A nanobody against a DNA alkylation repair protein

The nanobody covers a mostly helical surface of its target, a DNA alkylation repair protein, where exposed aromatic rings sit among acidic and basic side chains. All structures and binding effects here are computed predictions rather than measurements.

Target sequence: MYKELEAALLAQKNPQDAAFLQRFFKTGAGEYGEGDKFLGVRVPNVRAVTKQYYKDLSIKDVAELLKSPWHEVRLSALVAMTLQFPKAELCYKTALYKLYIKNIGIGINNWDLVDISCPHIVGAYVFNTDTAALHALARGGLWQKRVAVISTFYFLRKGIVEESLYICELLVDEKHDLLQKAVGWCLREIGKIDEPVLLTFLEQHAATMPRTMLRYSLEKLPQVRRLYYMSLKK

Starting nanobody: QVQLQESGGGLVQAGGSLRLSCKASGIDLKNVLVTWYRQAPGKERELVALIRDGIGTLTVDSVKGRFTISRDNVQNTVYLEMNNLKPEDTAVYYCNAEHFVLQTDYWGQGTQVTVSS

The two are predicted to dock like this:
């Protein structure tokens, strides 16, 4: 079954768009997506193809798709996992979760692959089991850290800010641009739910946190507050 | 409910300029990947430009140096500034917003750009 899904995606190959997307997703030497290959299939089409096949994929099928050299094939695998997860029994949810964790930084190696998937798999799983796994991810590499913060968006959609806040505190001194922006984004979302919680975080951290992260976190606050917190430097 | 509305199209002579807008309601455009597409009569829809907060922008080679994509966070609007327009740029222009975390995408209804020679 996974070969039919792979073939359907390959049939939509667009070399012109592939070259364009490889530049946008930073696949060149020294870039965070280095070495990745694209088919040129846009995300709405990847989702449409995936919806035709996801019910018939075993855990082994999904694991094989995650090994693909093609970005959109791995994207389809992750979308399939997110579609399977809510309807699955706990033992299969645990299998999807373990497969996900094993592949962070391997098949799950760009911001879009993380963002489309981790709230629905990692976030959902730890919400019903144990959030300590997110703390361990926050000590890992680039993609583990991004998974840690973005997975808490599952909690944010339920109006729960505490786990997002804790992960943001663990990552507040991160140097990588993609992490500063992810943490800043998460803080911005916390502020939309519970502005006093954001302001308390900013009173503690605004003077020392990275400026990119701070700018991202302030974006939805009134200008007077944005100028105040930006003025708080070391 | 999420809505995207394109505007700013119209008839312009070759060499002219237009600014297209994609205004959103019900979602925050800072949280999405916004893509401009265009579709000329009898042709397939094609990518023109991308913008994602925290990632960057890119325009396809056929419009490089002539088109610029940008975002206004206050207006919750993404723009496509089109300069030195050519008859080949004649198309319906669509914006698409992809929210990765929510696994949803949205389309506008399109705006017509017609470049006369």
């Amino acid at each position: 079954m996974y070969k039919e899904l792979e073939a359907a995606l390959l049939a939509q190959k667009n070399p012109q768009d592939a070259a364009f997307l490889q530049r946008f997703f930073k696949t060149g030497a020294g870039e965070y997506g280095e070495g990745d290959k694209f088919l040129g299939v846009r995300v709405p089409n990847v989702r449409a193809v995936t919806k035709q096949y996801y019910k018939d994929l075993s855990i082994k099928d999904v694991a094989e798709l995650l090994k693909s050299p093609w970005h959109e094939v791995r994207l389809s695998a992750l979308v399939a996992m997110t579609l399977q997860f809510p309807k699955a029994e706990l033992c299969y949810k645990t299998a999807l979760y373990k497969l996900y964790i094993k592949n962070i930084g391997i098949g799950i190696n760009n911001w879009d692959l993380v963002d489309i998937s981790c709230p629905h798999i990692v976030g959902a799983y730890v919400f019903n089991t144990d959030t300590a796994a997110l703390h361990a991810l926050a000590r890992g590499g680039l993609w583990q850290k991004r998974v840690a913060v973005i997975s808490t968006f599952y909690f944010l959609r339920k109006g729960i800010v505490e786990e997002s806040l804790y992960i943001c505190e663990l990552l507040v001194d991160e140097k990588h641009d993609l992490l500063q922006k992810a943490v800043g984004w998460c803080l911005r979302e916390i502020g939309k739910i519970d502005e006093p919680v954001l302001l308390t975080f900013l009173e503690q951290h605004a003077a020392t946190m990275p400026r990119t992260m701070l700018r991202y976190s302030l974006e939805k606050l009134p200008q007077v507050r944005r100028l105040y917190y930006m003025s708080l430097k070391k | 409910q999420v809505q995207l509305q394109e505007s700013g199209g119209g008839l312009v002579q070759a060499g002219g300029s237009l600014r297209l807008s994609c205004k959103a309601s019900g979602i925050d455009l800072k949280n999405v990947l916004v893509t401009w597409y265009r579709q000329a009569p009898g042709k397939e829809r094609e990518l023109v430009a991308l913008i994602r907060d925290g990632i960057g922008t890119l325009t396809v080679d056929s419009v490089k140096g002539r088109f610029t994509i940008s975002r206004d966070n206050v207006q919750n609007t993404v723009y496509l500034e089109m300069n030195n327009l050519k008859p080949e740029d004649t198309a319906v222009y669509y914006c698409n917003a992809e929210h990765f975390v929510l696994q949803t995408d949205y389309w506008g209804q399109g705006t017509q750009v017609t470049v006369s020679s």

Numbering runs sequentially along each chain, not by an antibody scheme. Each candidate makes swaps in the best design so far and is compared with it.

1. What happens with L58Y/F100E, in the nanobody's CDR2 and CDR3 loops? Result: predicted affinity decreases sharply. L58 lay against target F20, R23 and F24, and F100 against target V43, W111, D112, D115 and I116. The candidate cannot be placed reliably. Glutamate beside two aspartates may be repelled, though either swap could be responsible.

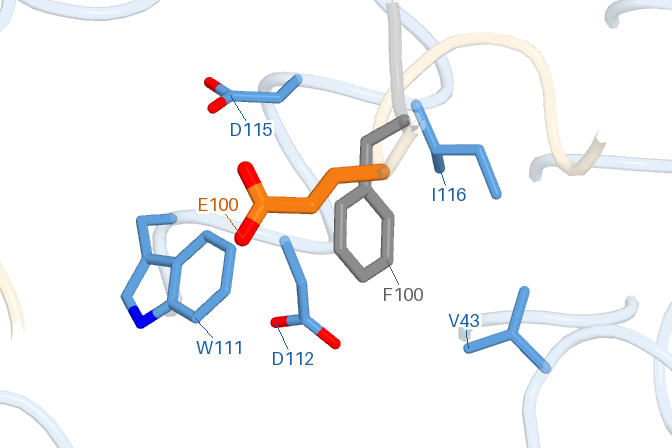
F100E overlaid on the earlier pose, with the old side chain gray, the new one orange, and target V43, W111, D112, D115 and I116 blue. These views use one predicted model apiece and draw its polar contacts as dashes; the text counts only contacts that most of the models share.

2. How does I55L fare in CDR2? Result: it ranks lower. Isoleucine touches both target F24 and W111, while leucine keeps only W111. The two are equally large, so the position of the branch probably matters.

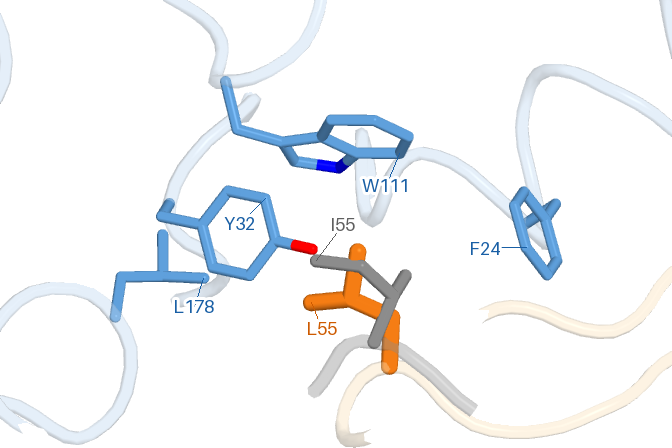
I55L with target F24, Y32, W111 and L178.

3. What about G56Y, next door? Result: it is predicted to be very damaging. Glycine only grazes target F24, and with tyrosine no dependable binding arrangement emerges. The loop may lack room for a ring, or need glycine's backbone freedom.

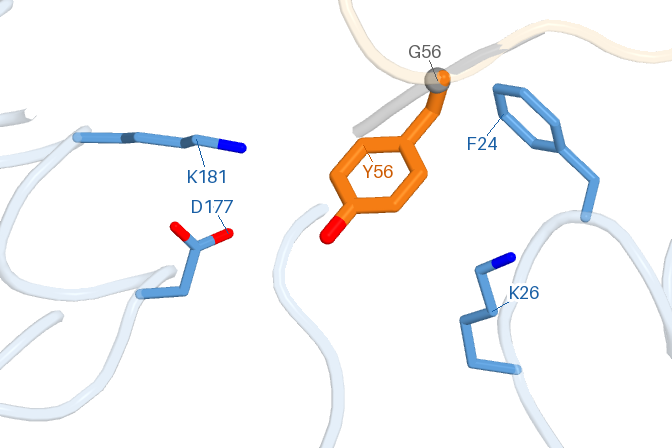
G56Y overlaid on the earlier pose, near target F24, K26, D177 and K181.

4. What does I55V/F100L do? Result: it is expected to reduce affinity. Both smaller side chains keep their partners, but binder Y37 loses its hydrogen bond to target R42, and binder Q103 its packing against target H120. A looser fit is plausible, although this pair alone cannot say at which position.

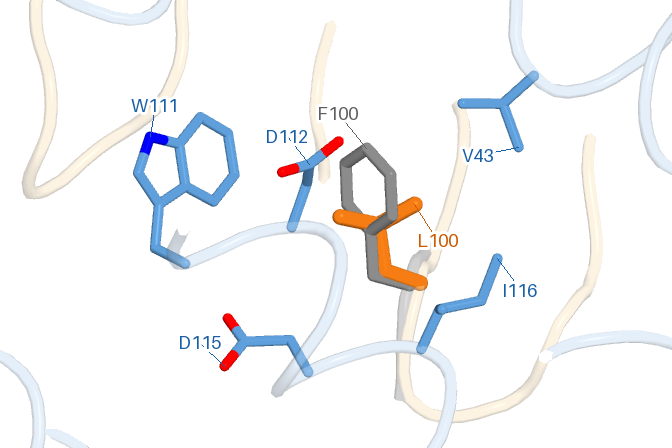
F100L among target V43, W111, D112, D115 and I116.

5. Where does T35I, in CDR1, rank? Result: about level, and it is not kept. Either side chain just brushes target R42. Binder Y37 loses its hydrogen bond to that arginine and binder L47 its packing there, with no evident cost.

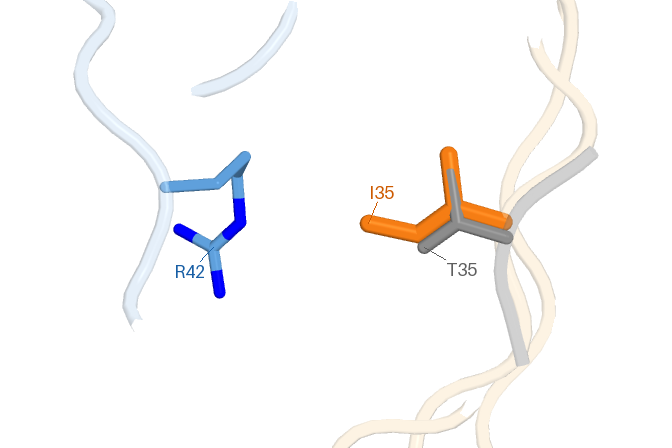
T35I beside target R42.

6. What follows from V101S/D105N in CDR3? Result: the candidate comes out far behind in the prediction. Serine gives up valine's packing against target D115, F153 and W185 while gaining hydrogen bonds to target R157. Neutral asparagine loses the salt bridge to target R47. The new polar contacts apparently cannot repay the combined losses.

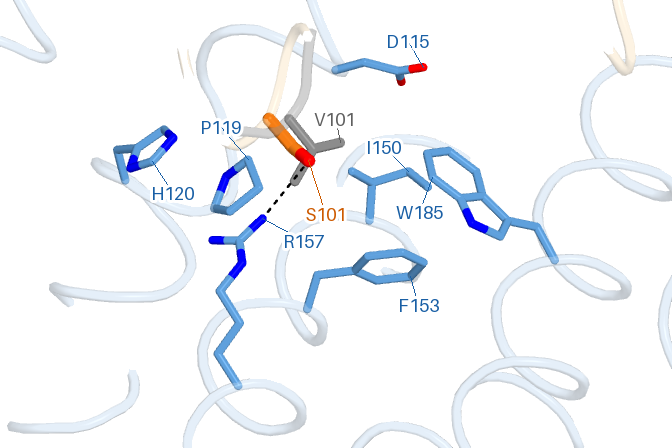
V101S with target D115, H120, F153, R157 and W185.

7. And V101H by itself? Result: predicted affinity decreases. Histidine retains valine's contacts and adds target P119 and I150, while binder Y37 and L47 lose contacts with target R42. Burying a larger, polar ring in this partly greasy site may cost more than the extra contact earns.

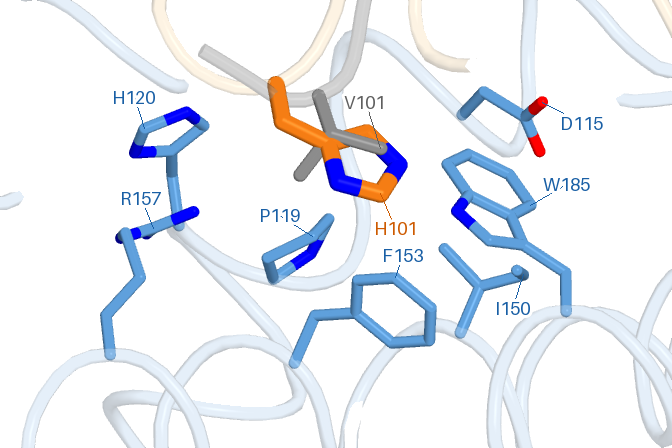
V101H with target D115, P119, H120, I150, F153 and W185.

8. How does I55V do alone? Result: it is predicted to be tolerated, with no gain, so isoleucine stays. Valine, also branched close to the backbone, still touches target F24 and W111. This points to F100L as the likely liability in candidate 4.

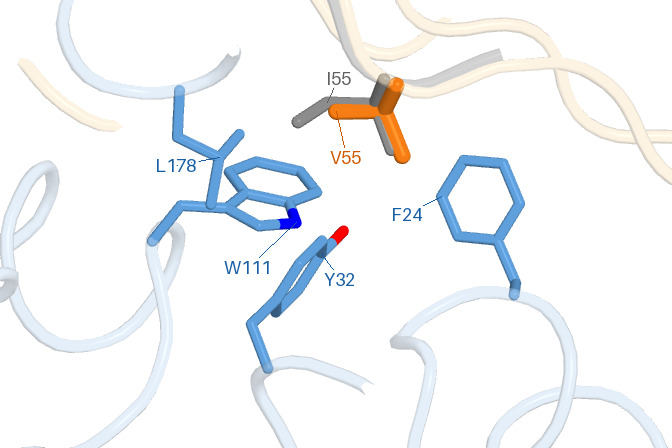
I55V with target F24, Y32, W111 and L178.

9. What is the effect of T57S in CDR2? Result: predicted affinity increases, making this the best design so far. Serine lacks threonine's methyl group, but both merely skim target F24, and binder Y37 loses its hydrogen bond to target R42. The contacts do not explain the gain.

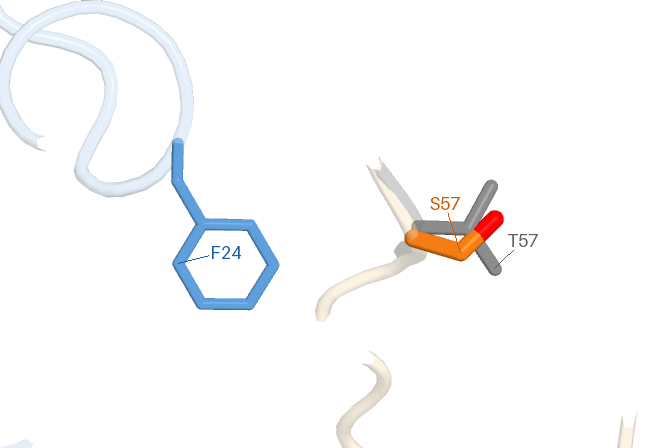
T57S near target F24.

10. What does L102A change in CDR3? Result: predicted affinity holds steady, and leucine is retained. Leucine rests against target R157, whereas alanine has no lasting partner, suggesting that this packing contributes little.

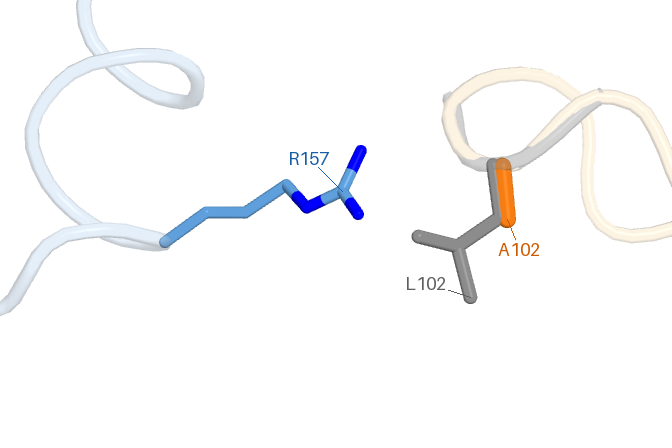
L102A near target R157.

11. How does the CDR2 pair G54L/L58I fare? Result: it ranks far lower. The G54 backbone had hydrogen bonds to target K181 and Y216, and L58 met target F20, R23 and F24. The candidate's placement is uncertain. Leucine at 54 might obstruct that close backbone approach, but neither swap is tested alone.

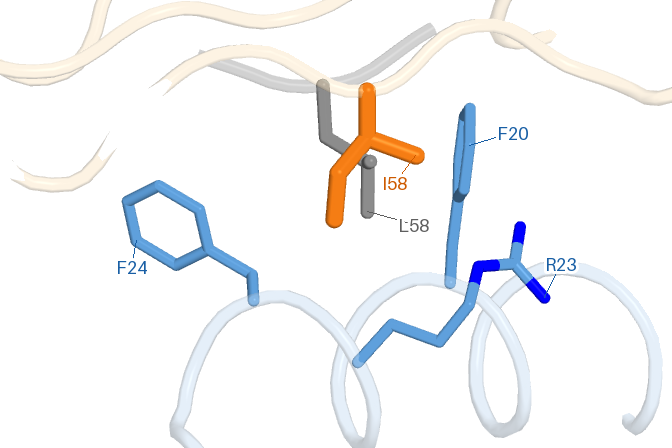
L58I with target F20, R23 and F24.

12. What comes of K30R/L58G, in CDR1 and CDR2? Result: the pair is expected to enhance affinity, and both swaps are carried forward. Arginine preserves lysine's salt bridge to target E219, though it sits near the positive target K220. Glycine sheds nearly all of leucine's packing, and binder W107 replaces binder D105 against target P44. These contacts offer no clear reason for the gain, and neither swap can claim it alone.

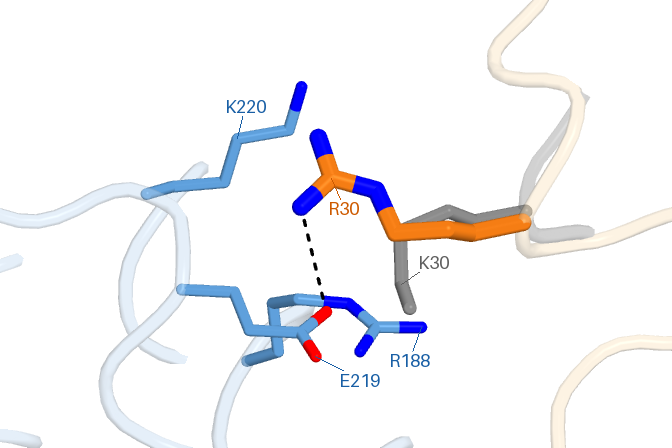
K30R with target R188, E219 and K220.

13. What about D28F/F100G, in CDR1 and CDR3? Result: predicted affinity decreases steeply. Position 28 trades a salt bridge with target K220 for packing against target E219 and K220. Glycine at 100 largely vacates the site around target W111 and I116. Both the lost charge pair and the empty space probably hurt.

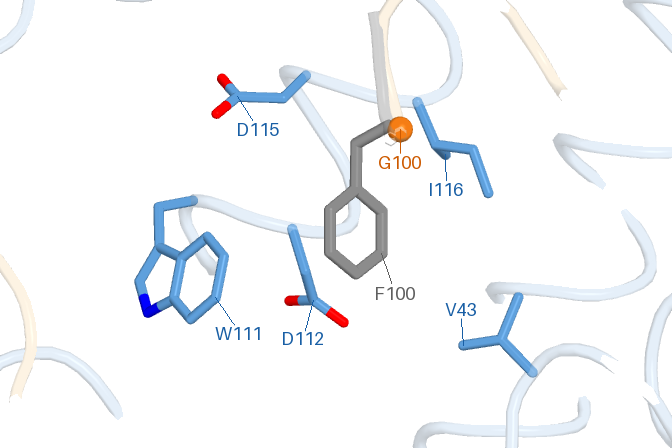
F100G among target V43, W111, D112, D115 and I116.

14. Where does F100I/L102E land? Result: behind in the prediction. Glutamate gains a salt bridge to target R157, but isoleucine misses target V43 and D112, which the ring reached. Binder G54 also loses its hydrogen bond to target K181. The new charge pair seems insufficient to offset these losses.

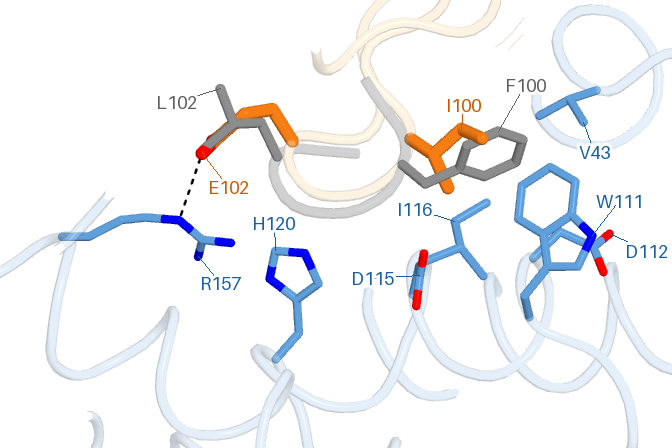
F100I/L102E with target V43, W111, D112, D115, I116 and R157.

15. What does L33W do in CDR1? Result: it is expected to reduce affinity greatly. Leucine touches target F24, and tryptophan adds target F25 and W111, while binder V101 loses touch with target D115. The bulky ring may crowd the interface and disturb the fit nearby.

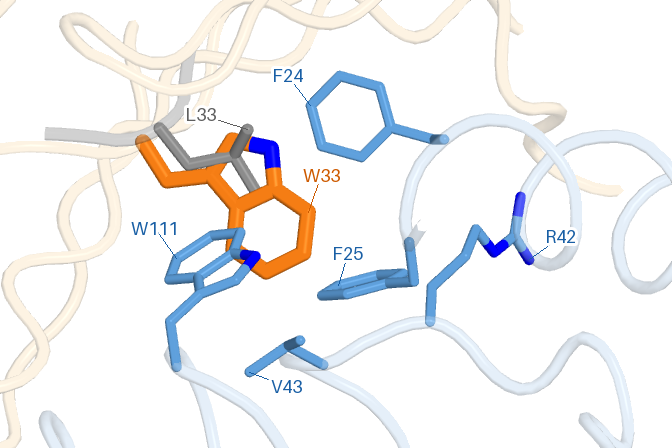
L33W with target F24, F25, R42, V43 and W111.

16. How does N31H/G58L, in CDR1 and CDR2, compare? Result: it ranks lower. Histidine keeps asparagine's hydrogen bonds to target W185 and R188 and adds one to target E189, while leucine regains target F20, R23 and F24. The richer contacts leave the drop unexplained, and either swap may cause it.

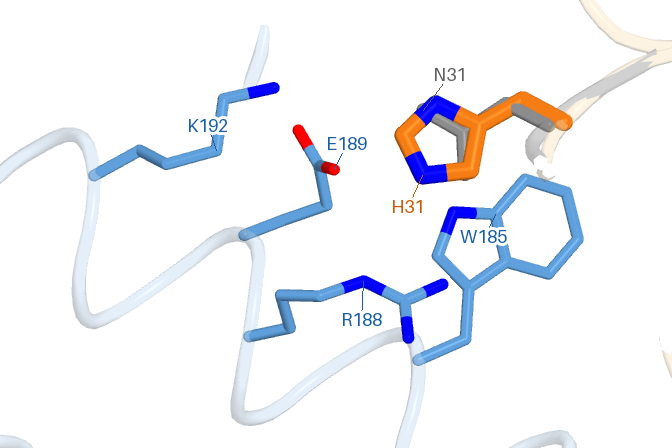
N31H with target W185, R188, E189 and K192.

17. What happens with H99D/D105Q in CDR3? Result: the pair is predicted to be advantageous and is kept. Position 99 shifts from grazing target W185 to grazing target R47. Glutamine at 105 settles against target P44, which aspartate scarcely reached, and binder Q103 gains a hydrogen bond to target R47. Relocating the negative charge may help seat the loop, although the swaps' separate effects are unknown.

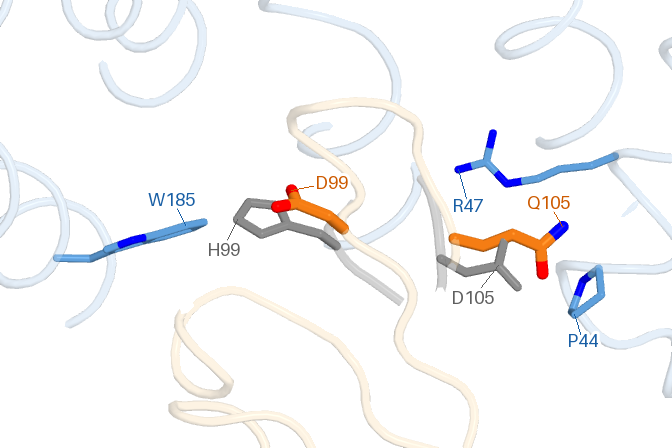
H99D/D105Q with target P44, R47 and W185.

The best design overall is candidate 17, carrying K30R/T57S/L58G/H99D/D105Q. It ranks far higher than the starting nanobody, and its interface is predicted with confidence.

Final sequence: QVQLQESGGGLVQAGGSLRLSCKASGIDLRNVLVTWYRQAPGKERELVALIRDGIGSGTVDSVKGRFTISRDNVQNTVYLEMNNLKPEDTAVYYCNAEDFVLQTQYWGQGTQVTVSS

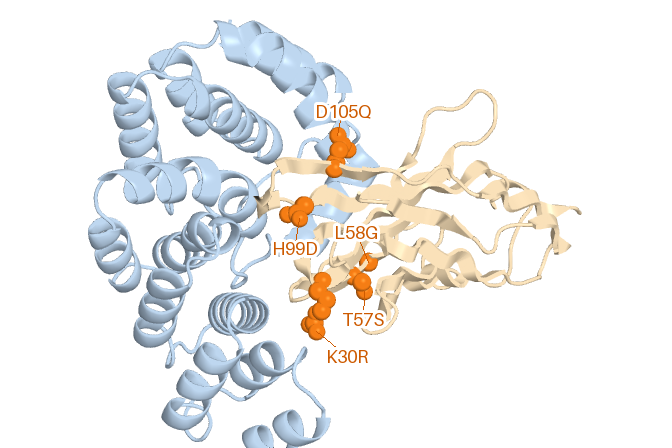
The final complex, with the target pale blue, the binder pale orange and side chains that differ from the start as orange spheres.

What does this target want from a binder? The predictions favor closely fitted hydrophobic side chains: phenylalanine at binder position 100 against target V43, W111 and I116, valine at 101 against target F153 and W185, leucine at 33 on target F24, and isoleucine or valine at 55 spanning target F24 and W111. Around them, the best model pairs binder D28, R30, D61 and E98 with opposite charges on the target. It also has serine at 57, glycine at 58 together with arginine at 30, and aspartate at 99 together with glutamine at 105.

The predictions argue against tryptophan at 33, tyrosine at 56 and polar replacements at 101. On the less direct evidence of paired swaps, they also favor keeping glycine at 54 and the ring at 100. Extra contacts alone are a poor guide, since several candidates gain them and still rank lower.